User: The target is the nucleoid-associated protein XAC1110.

Target sequence: MRGNIAQLMQQAQKMQENLQRAQEELAKLEVTGTAGGGMVSVTLTGAKECRKVRIDPSILSDQEMAEDLIAAAFNDASNKIDAESKDRMGSATAGMQLPPGMKLPF

Starting minibinder: LRPIIRTRRKIRRLQRNGREFVRGMLDLIEEARASPNDPELNERGVAALRTIIAAFRLLMARFLDIYHRQLRQDIRAYLNQ

Here is the predicted structure of the unmutated complex.
Amino acid sequence: MRGNIAQLMQQAQKMQENLQRAQEELAKLEVTGTAGGGMVSVTLTGAKECRKVRIDPSILSDQEMAEDLIAAAFNDASNKIDAESKDRMGSATAGMQLPPGMKLPF
Amino acid sequence: LRPIIRTRRKIRRLQRNGREFVRGMLDLIEEARASPNDPELNERGVAALRTIIAAFRLLMARFLDIYHRQLRQDIRAYLNQ
């Protein structure tokens, strides 16, 4: 038990540091979502802050289409951030050595 | 309908695996407290195990939130067909 306790304490600290680092890096990440073959693009940070919206002028005369494509581009960017979040957070725990018979829930 | 089923399966699997993980960690805490060792050393080990549990609970909540958003998108897409 003594050796397992020291190992667990080290792993807990390392995991906290890795998760905090991954979250900080994710928050700085910029992701661009697109819709309509690239006619609309939305750039979000990993914290879901919108940095830029670009709209091809050709669709501005069709208000419904423009609104639909903006929403789609936003959702595309949000989905990409979610995928990146899962990947980075999952990787932050990948090196953890668990006791026999236990495994990560991912 | 197929994406809805797939996403729901991911949620159920994550919840089941998370319950099994937490149960295993709680068993280790019981073993640590039953060990005939220095009580201060045992409680430091228990604190480390609780820290791991807390970190994993937060991470699982994030993954479940992501999957629930995906599920809502899957349902919306199905209803718009």

All structures and outcomes here are computer predictions, not laboratory measurements.

What happens with binder Leu59 to Ile?

Expert: Leu59, in the binder's second helix, touches target Leu19, Met89 and Phe106. The candidate comes out ahead in the prediction and becomes the template for further changes. Ile59 keeps only the Met89 and Phe106 contacts, so the contacts do not explain the gain; its branched shape may fit better.

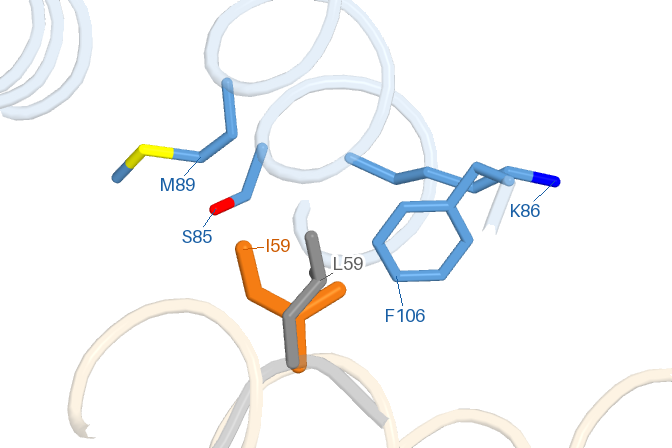
Leu59 to Ile near target Met89 and Phe106, with the old side chain gray, the new one orange and target residues blue. Only one of the repeated predictions is pictured each time, with dashes for its possible hydrogen bonds; the text counts only contacts that most of the models share.

User: And Ile59 to Ala?

Expert: Ile59 rests against target Met89 and Phe106. The change is expected to hurt badly, and no reliable complex emerges. Alanine is probably too short to reach this hydrophobic patch.

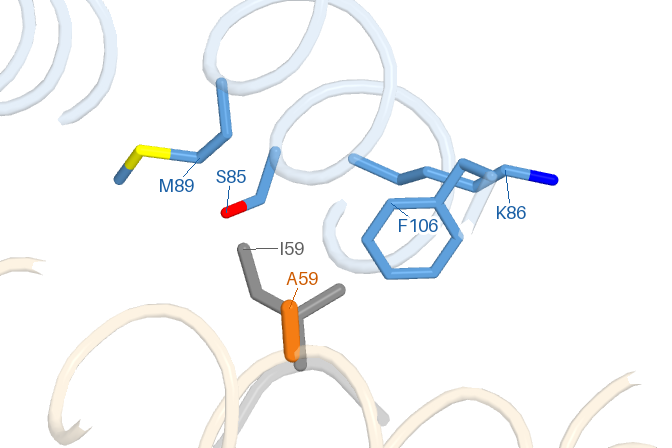
Ile59 to Ala near target Met89 and Phe106.

User: What about Phe21 to Pro with Ile59 to Leu?

Expert: Phe21, in the first helix, touches target Leu104 and Pro105; Ile59 touches target Met89 and Phe106. The pair falls far behind in the prediction, with no dependable placement. Since the starting design accommodates Leu59, helix-disrupting proline is the likelier cause.

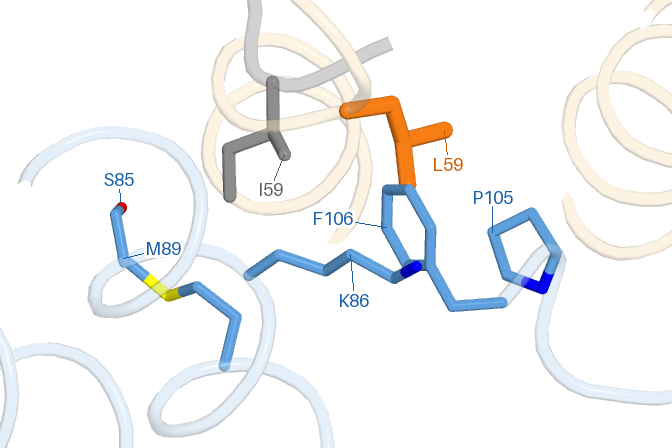
Ile59 to Leu near target Met89 and Phe106.

User: Gly45 to Pro with Ala48 to Leu?

Expert: In the second helix, Gly45 grazes target Met9, Ala12 and Gln13, while Ala48 meets target Ala12, Gln13 and Gln16. This candidate comes out behind. Both new residues contact target Met9. Proline may strain the helix, or leucine may crowd the interface.

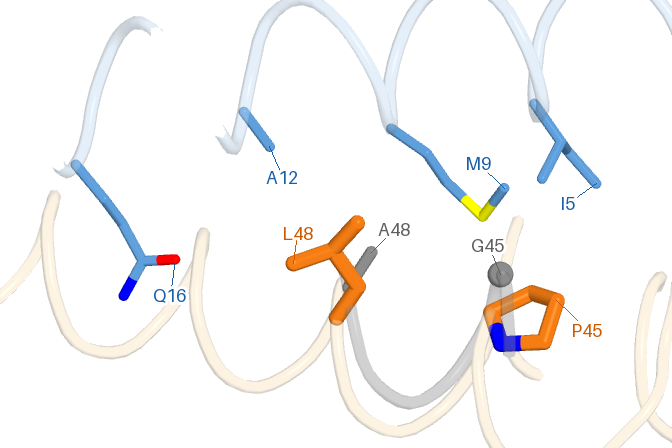
Gly45 to Pro and Ala48 to Leu near target Met9 and Ala12.

User: How about Phe21 to Leu with Phe63 to Tyr?

Expert: Phe21 lies against target Leu104 and Pro105, and second-helix Phe63 against target Lys86. The prediction puts this far behind and cannot place the binder reliably. Either the lost ring or the added hydroxyl could be responsible.

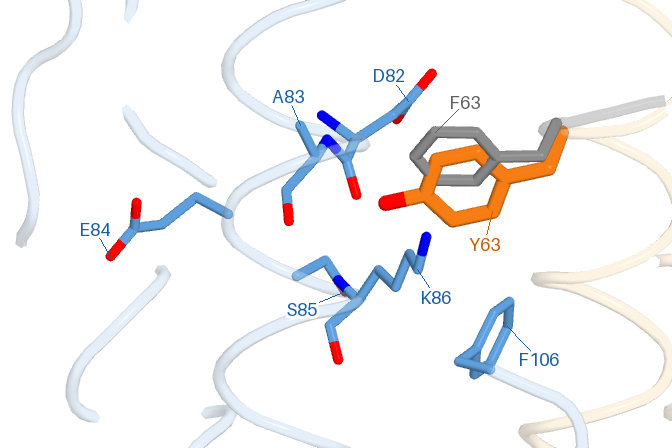
Phe63 to Tyr near target Lys86 and Phe106.

User: Asn17 to Tyr with Asn42 to Ile?

Expert: First-helix Asn17 touches target Pro105, and second-helix Asn42 brushes target Ile5 and Met9. Together the changes are expected to hurt greatly. The arrangement becomes uncertain, perhaps because one of these sites cannot take a bulkier, less polar residue.

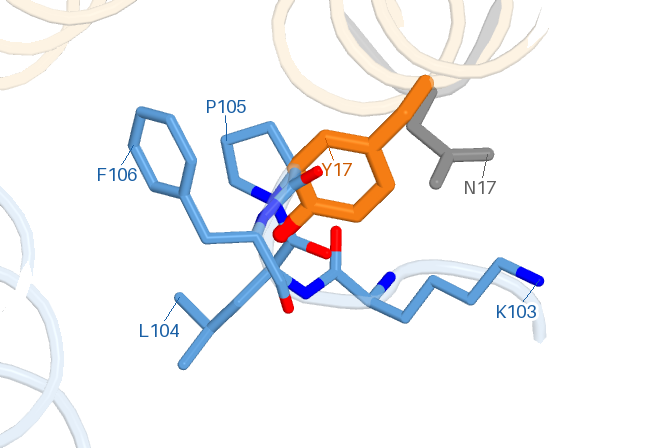
Asn17 to Tyr near target Pro105 and Phe106.

User: What of Phe21 to Leu with Phe56 to Tyr?

Expert: Both rings touch target Leu104 and Pro105, and second-helix Phe56 also reaches target Thr93 and Phe106. The candidate lands far behind, without a trustworthy model of the complex. Burying a hydroxyl may be costly, but Leu21 appears in another poor candidate and is also suspect.

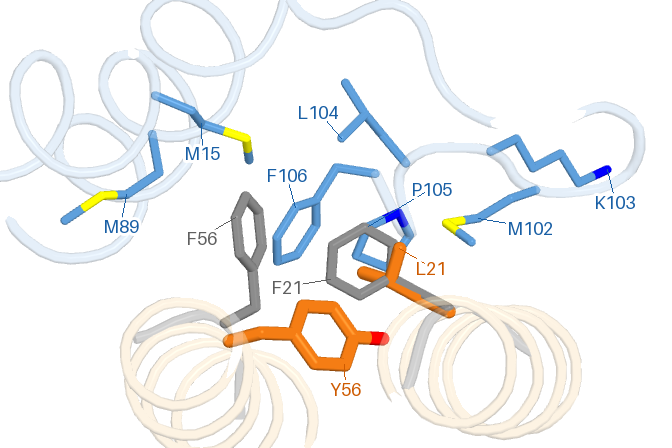
Phe21 to Leu and Phe56 to Tyr near target Leu104, Pro105 and Phe106.

User: Ala32 to Ile alone?

Expert: Ala32, in the first helix, contacts target Met9. The change is expected to hurt severely, leaving the binder's position unresolved. This template may lack room for isoleucine there.

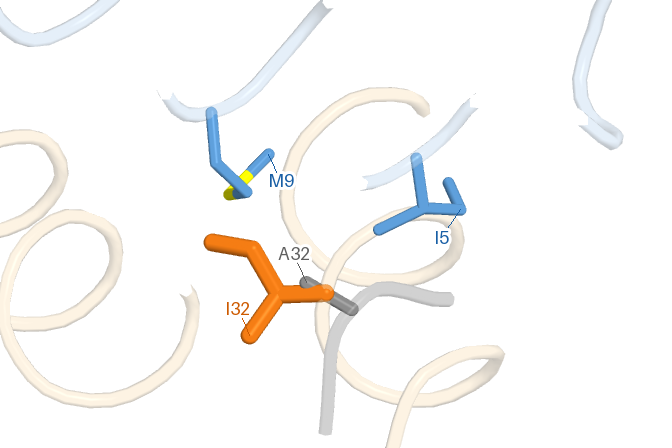
Ala32 to Ile near target Ile5 and Met9.

User: Met25 to Phe with Ile52 to Trp?

Expert: First-helix Met25 touches target Met102; second-helix Ile52 touches target Met15, Gln16 and Leu19. The pair comes out behind. Phe25 adds target Pro99, while Trp52 hydrogen-bonds to the backbone of target Leu8 and spreads across target residues including Met15, Met96 and Leu98. These contacts do not explain the setback, though the large rings may disturb the overall fit.

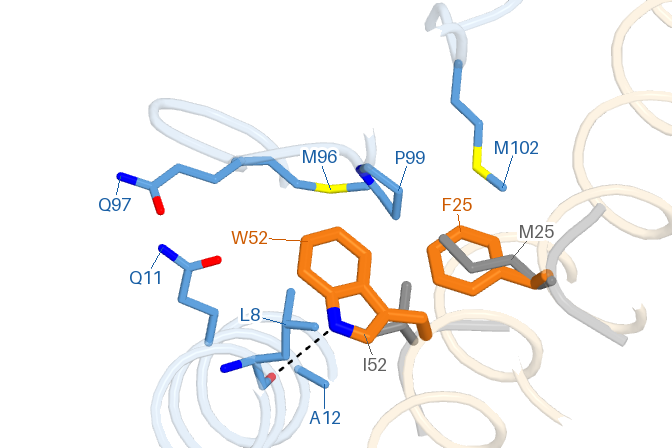
Met25 to Phe and Ile52 to Trp near target Leu8, Met96 and Met102.

User: And Ala48 to Gln?

Expert: Ala48 sits against target Ala12, Gln13 and Gln16. Glutamine falls far behind in the prediction. It contacts target Met9 and Ala12, and its long polar side chain probably fits poorly where the helices approach closely.

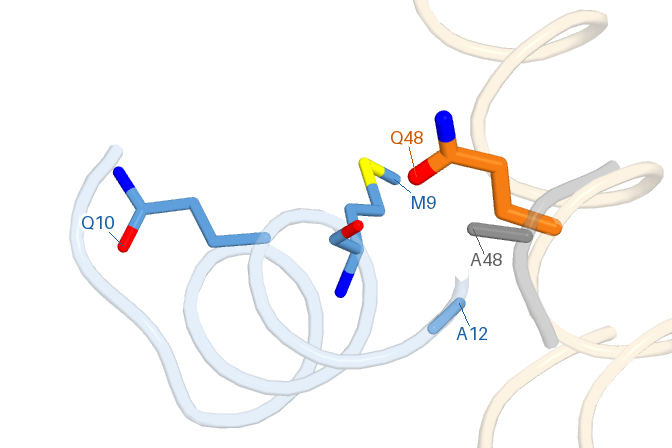
Ala48 to Gln near target Met9 and Ala12.

User: What about Leu49 to Ala with Ala55 to Gly?

Expert: In the second helix, Leu49 touches target Ala12, while Ala55 has no consistent partner. The pair is expected to help, and both changes join Ile59 in the template. Ala49 skims target Ile5 and Leu8, and Gly55 skims target Met15 and Leu19. Binder Ala32, Ile52 and Leu58 gain contacts with target Ile5, Leu8 and Met89, respectively. Less bulk may let these neighbors settle against the target.

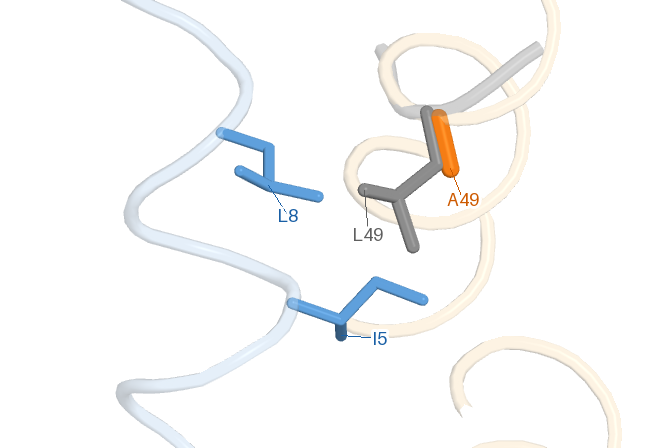
Leu49 to Ala near target Ile5 and Leu8.

User: Phe63 to Gly?

Expert: Phe63 now covers target Lys86, Gly90 and Phe106. Glycine comes out far behind, with no convincing docked arrangement. It removes the ring's packing surface and probably loosens the helix.

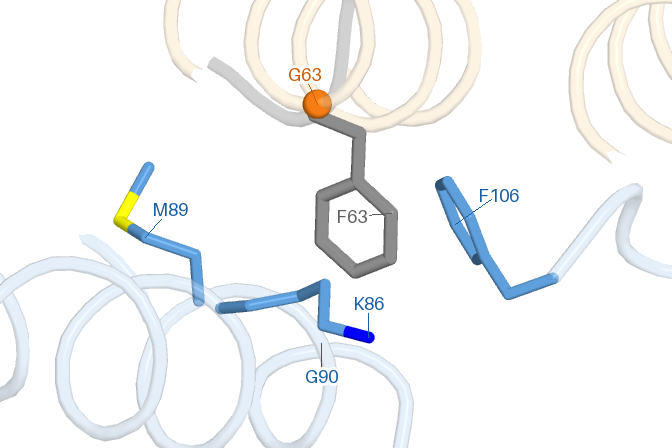
Phe63 to Gly near target Lys86, Gly90 and Phe106.

User: Ala48 to Tyr with Phe63 to Glu?

Expert: Ala48 now meets target Leu8 and Met9, and Phe63 meets target Lys86, Gly90 and Phe106. This is expected to hurt sharply, and the placement is unreliable. Tyrosine may be too large, or glutamate may suit the nonpolar patch poorly despite the nearby lysine.

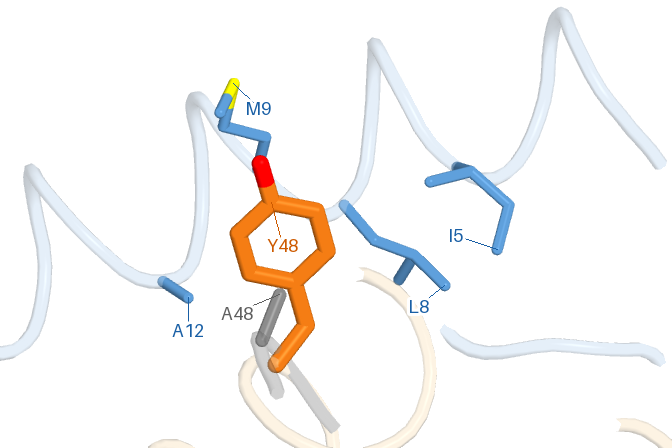
Ala48 to Tyr near target Leu8 and Met9.

User: How about Ala32 to Ile with Phe56 to Val?

Expert: Ala32 now touches target Ile5; Phe56 touches target Met15, Pro105 and Phe106. The candidate comes out ahead and becomes the template. Ile32 lightly brushes target Met1, Ile5 and Leu8, and Val56 keeps only target Pro105. Binder Leu28 gains target Leu8, while binder Leu41 trades target Met9 for Ile5. Since Ile32 alone hurts the earlier template, the smaller residues at binder positions 49, 55 or 56 may allow a shift that accommodates it.

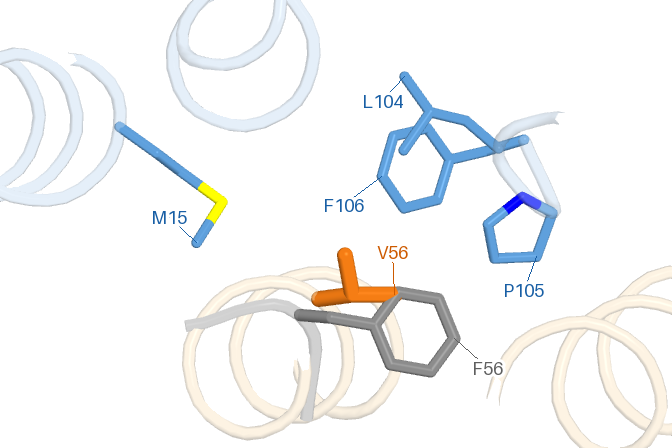
Phe56 to Val near target Met15, Pro105 and Phe106.

User: Phe21 to Ile with Glu31 to Lys?

Expert: Phe21 contacts target Leu98, Leu104 and Pro105, while first-helix Glu31 just reaches target Met1. The pair is expected to hurt. Ile21 trades target Leu98 for Lys103, Lys31 finds no lasting partner, and binder Asn17 loses its hydrogen bond to the backbone of target Pro105. The ring may help position this target loop, though the charge reversal could also matter.

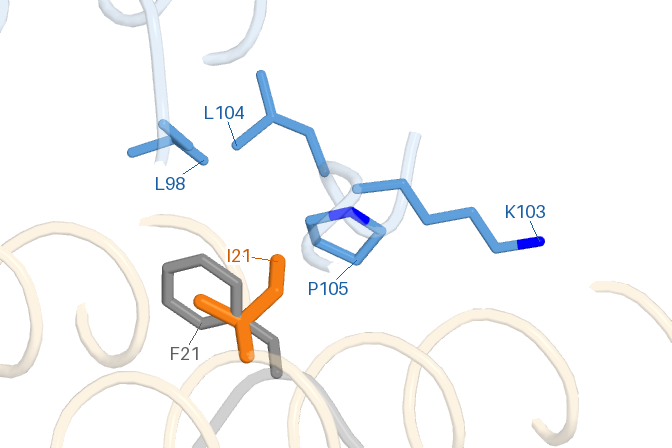
Phe21 to Ile near target Leu98, Leu104 and Pro105.

User: Asn17 to Asp with Thr51 to Ser?

Expert: Asn17 touches and hydrogen-bonds to target Pro105; second-helix Thr51 touches target Ala12 and Gln16. The prediction is about level, so the template stays. Asp17 keeps the contact but loses the bond, while Ser51 forms hydrogen bonds with target Gln16. Loss and gain may cancel.

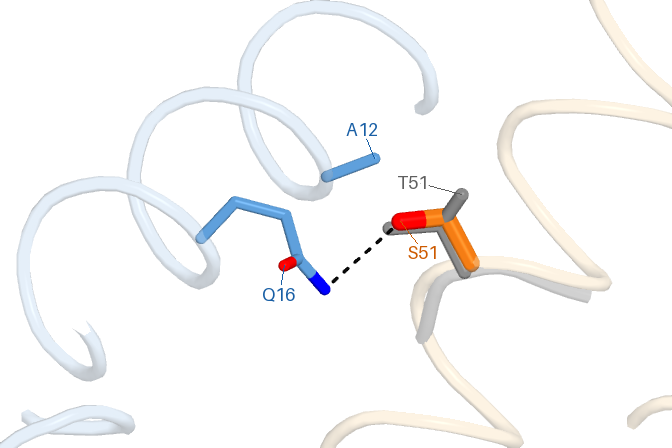
Thr51 to Ser near target Ala12 and Gln16.

User: And Arg44 to Leu?

Expert: Arg44, in the second helix, leans on target Met9. Leucine drops far behind, with no well-defined complex. That contact does not explain so large an effect, although the site may need a polar group.

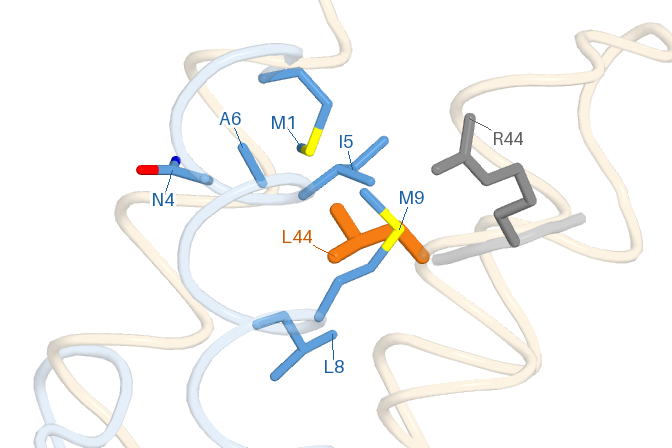
Arg44 to Leu near target Ile5 and Met9.

User: Arg44 to His with Arg62 to Met?

Expert: Arg44 touches target Met9, while second-helix Arg62 hydrogen-bonds to target Ser85 and lies against target Met89. The candidate comes out roughly even and is not carried forward. His44 keeps its partner, and Met62 touches both of its partners without the hydrogen bond. This suggests neither arginine is essential.

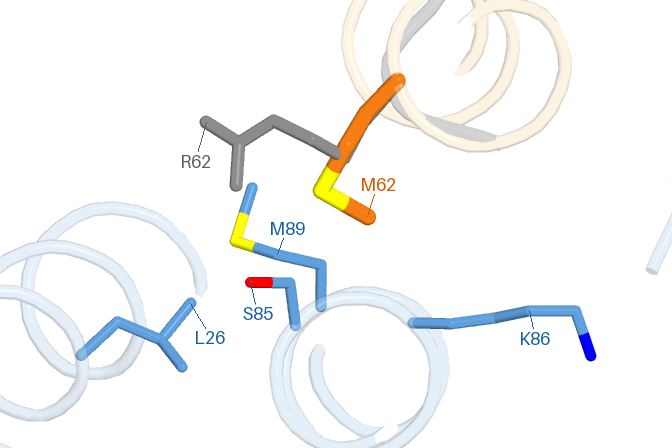
Arg62 to Met near target Ser85 and Met89.

User: Which design ranks highest, and what does this target want?

Expert: The best design carries Ala32 to Ile, Leu49 to Ala, Ala55 to Gly, Phe56 to Val and Leu59 to Ile. It comes out far ahead of the start, with a confidently predicted interface.

Final sequence: LRPIIRTRRKIRRLQRNGREFVRGMLDLIEEIRASPNDPELNERGVAAARTIIAGVRLIMARFLDIYHRQLRQDIRAYLNQ

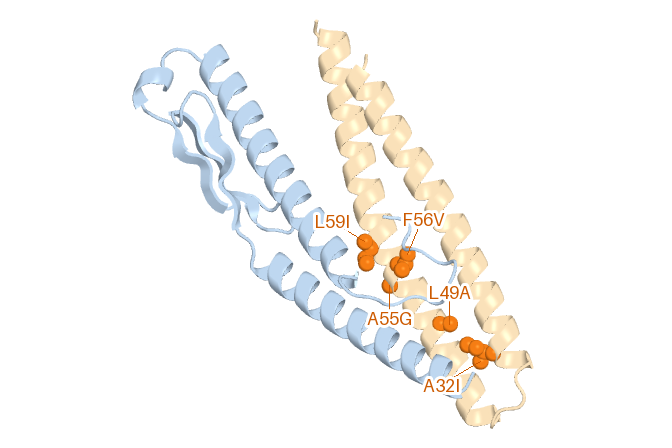
The final complex, with the target pale blue, the binder pale orange and side chains that differ from the start as orange spheres.

The predictions favor a largely hydrophobic face. Binder Phe21 lies on the target loop around Leu104 and Pro105, binder Ile59 on target Met89 and Phe106, and binder Phe63 on target Lys86 and Phe106. Medium-sized binder Ile52 spans target Leu8, Met15 and Met96. At the edges, binder Asn17 hydrogen-bonds to target Pro105, and binder Arg69, never varied, forms a salt bridge with target Asp82.

They also favor alanine at binder position 48, small residues at 49 and 55 together, and a polar residue at 44. Ile32 is favored only in the trimmed template alongside Val56. They disfavor shrinking binder positions 59 or 63 drastically, and candidates that replace Phe21, put proline in a helix or introduce larger rings, although those changes come in pairs that leave the blame uncertain.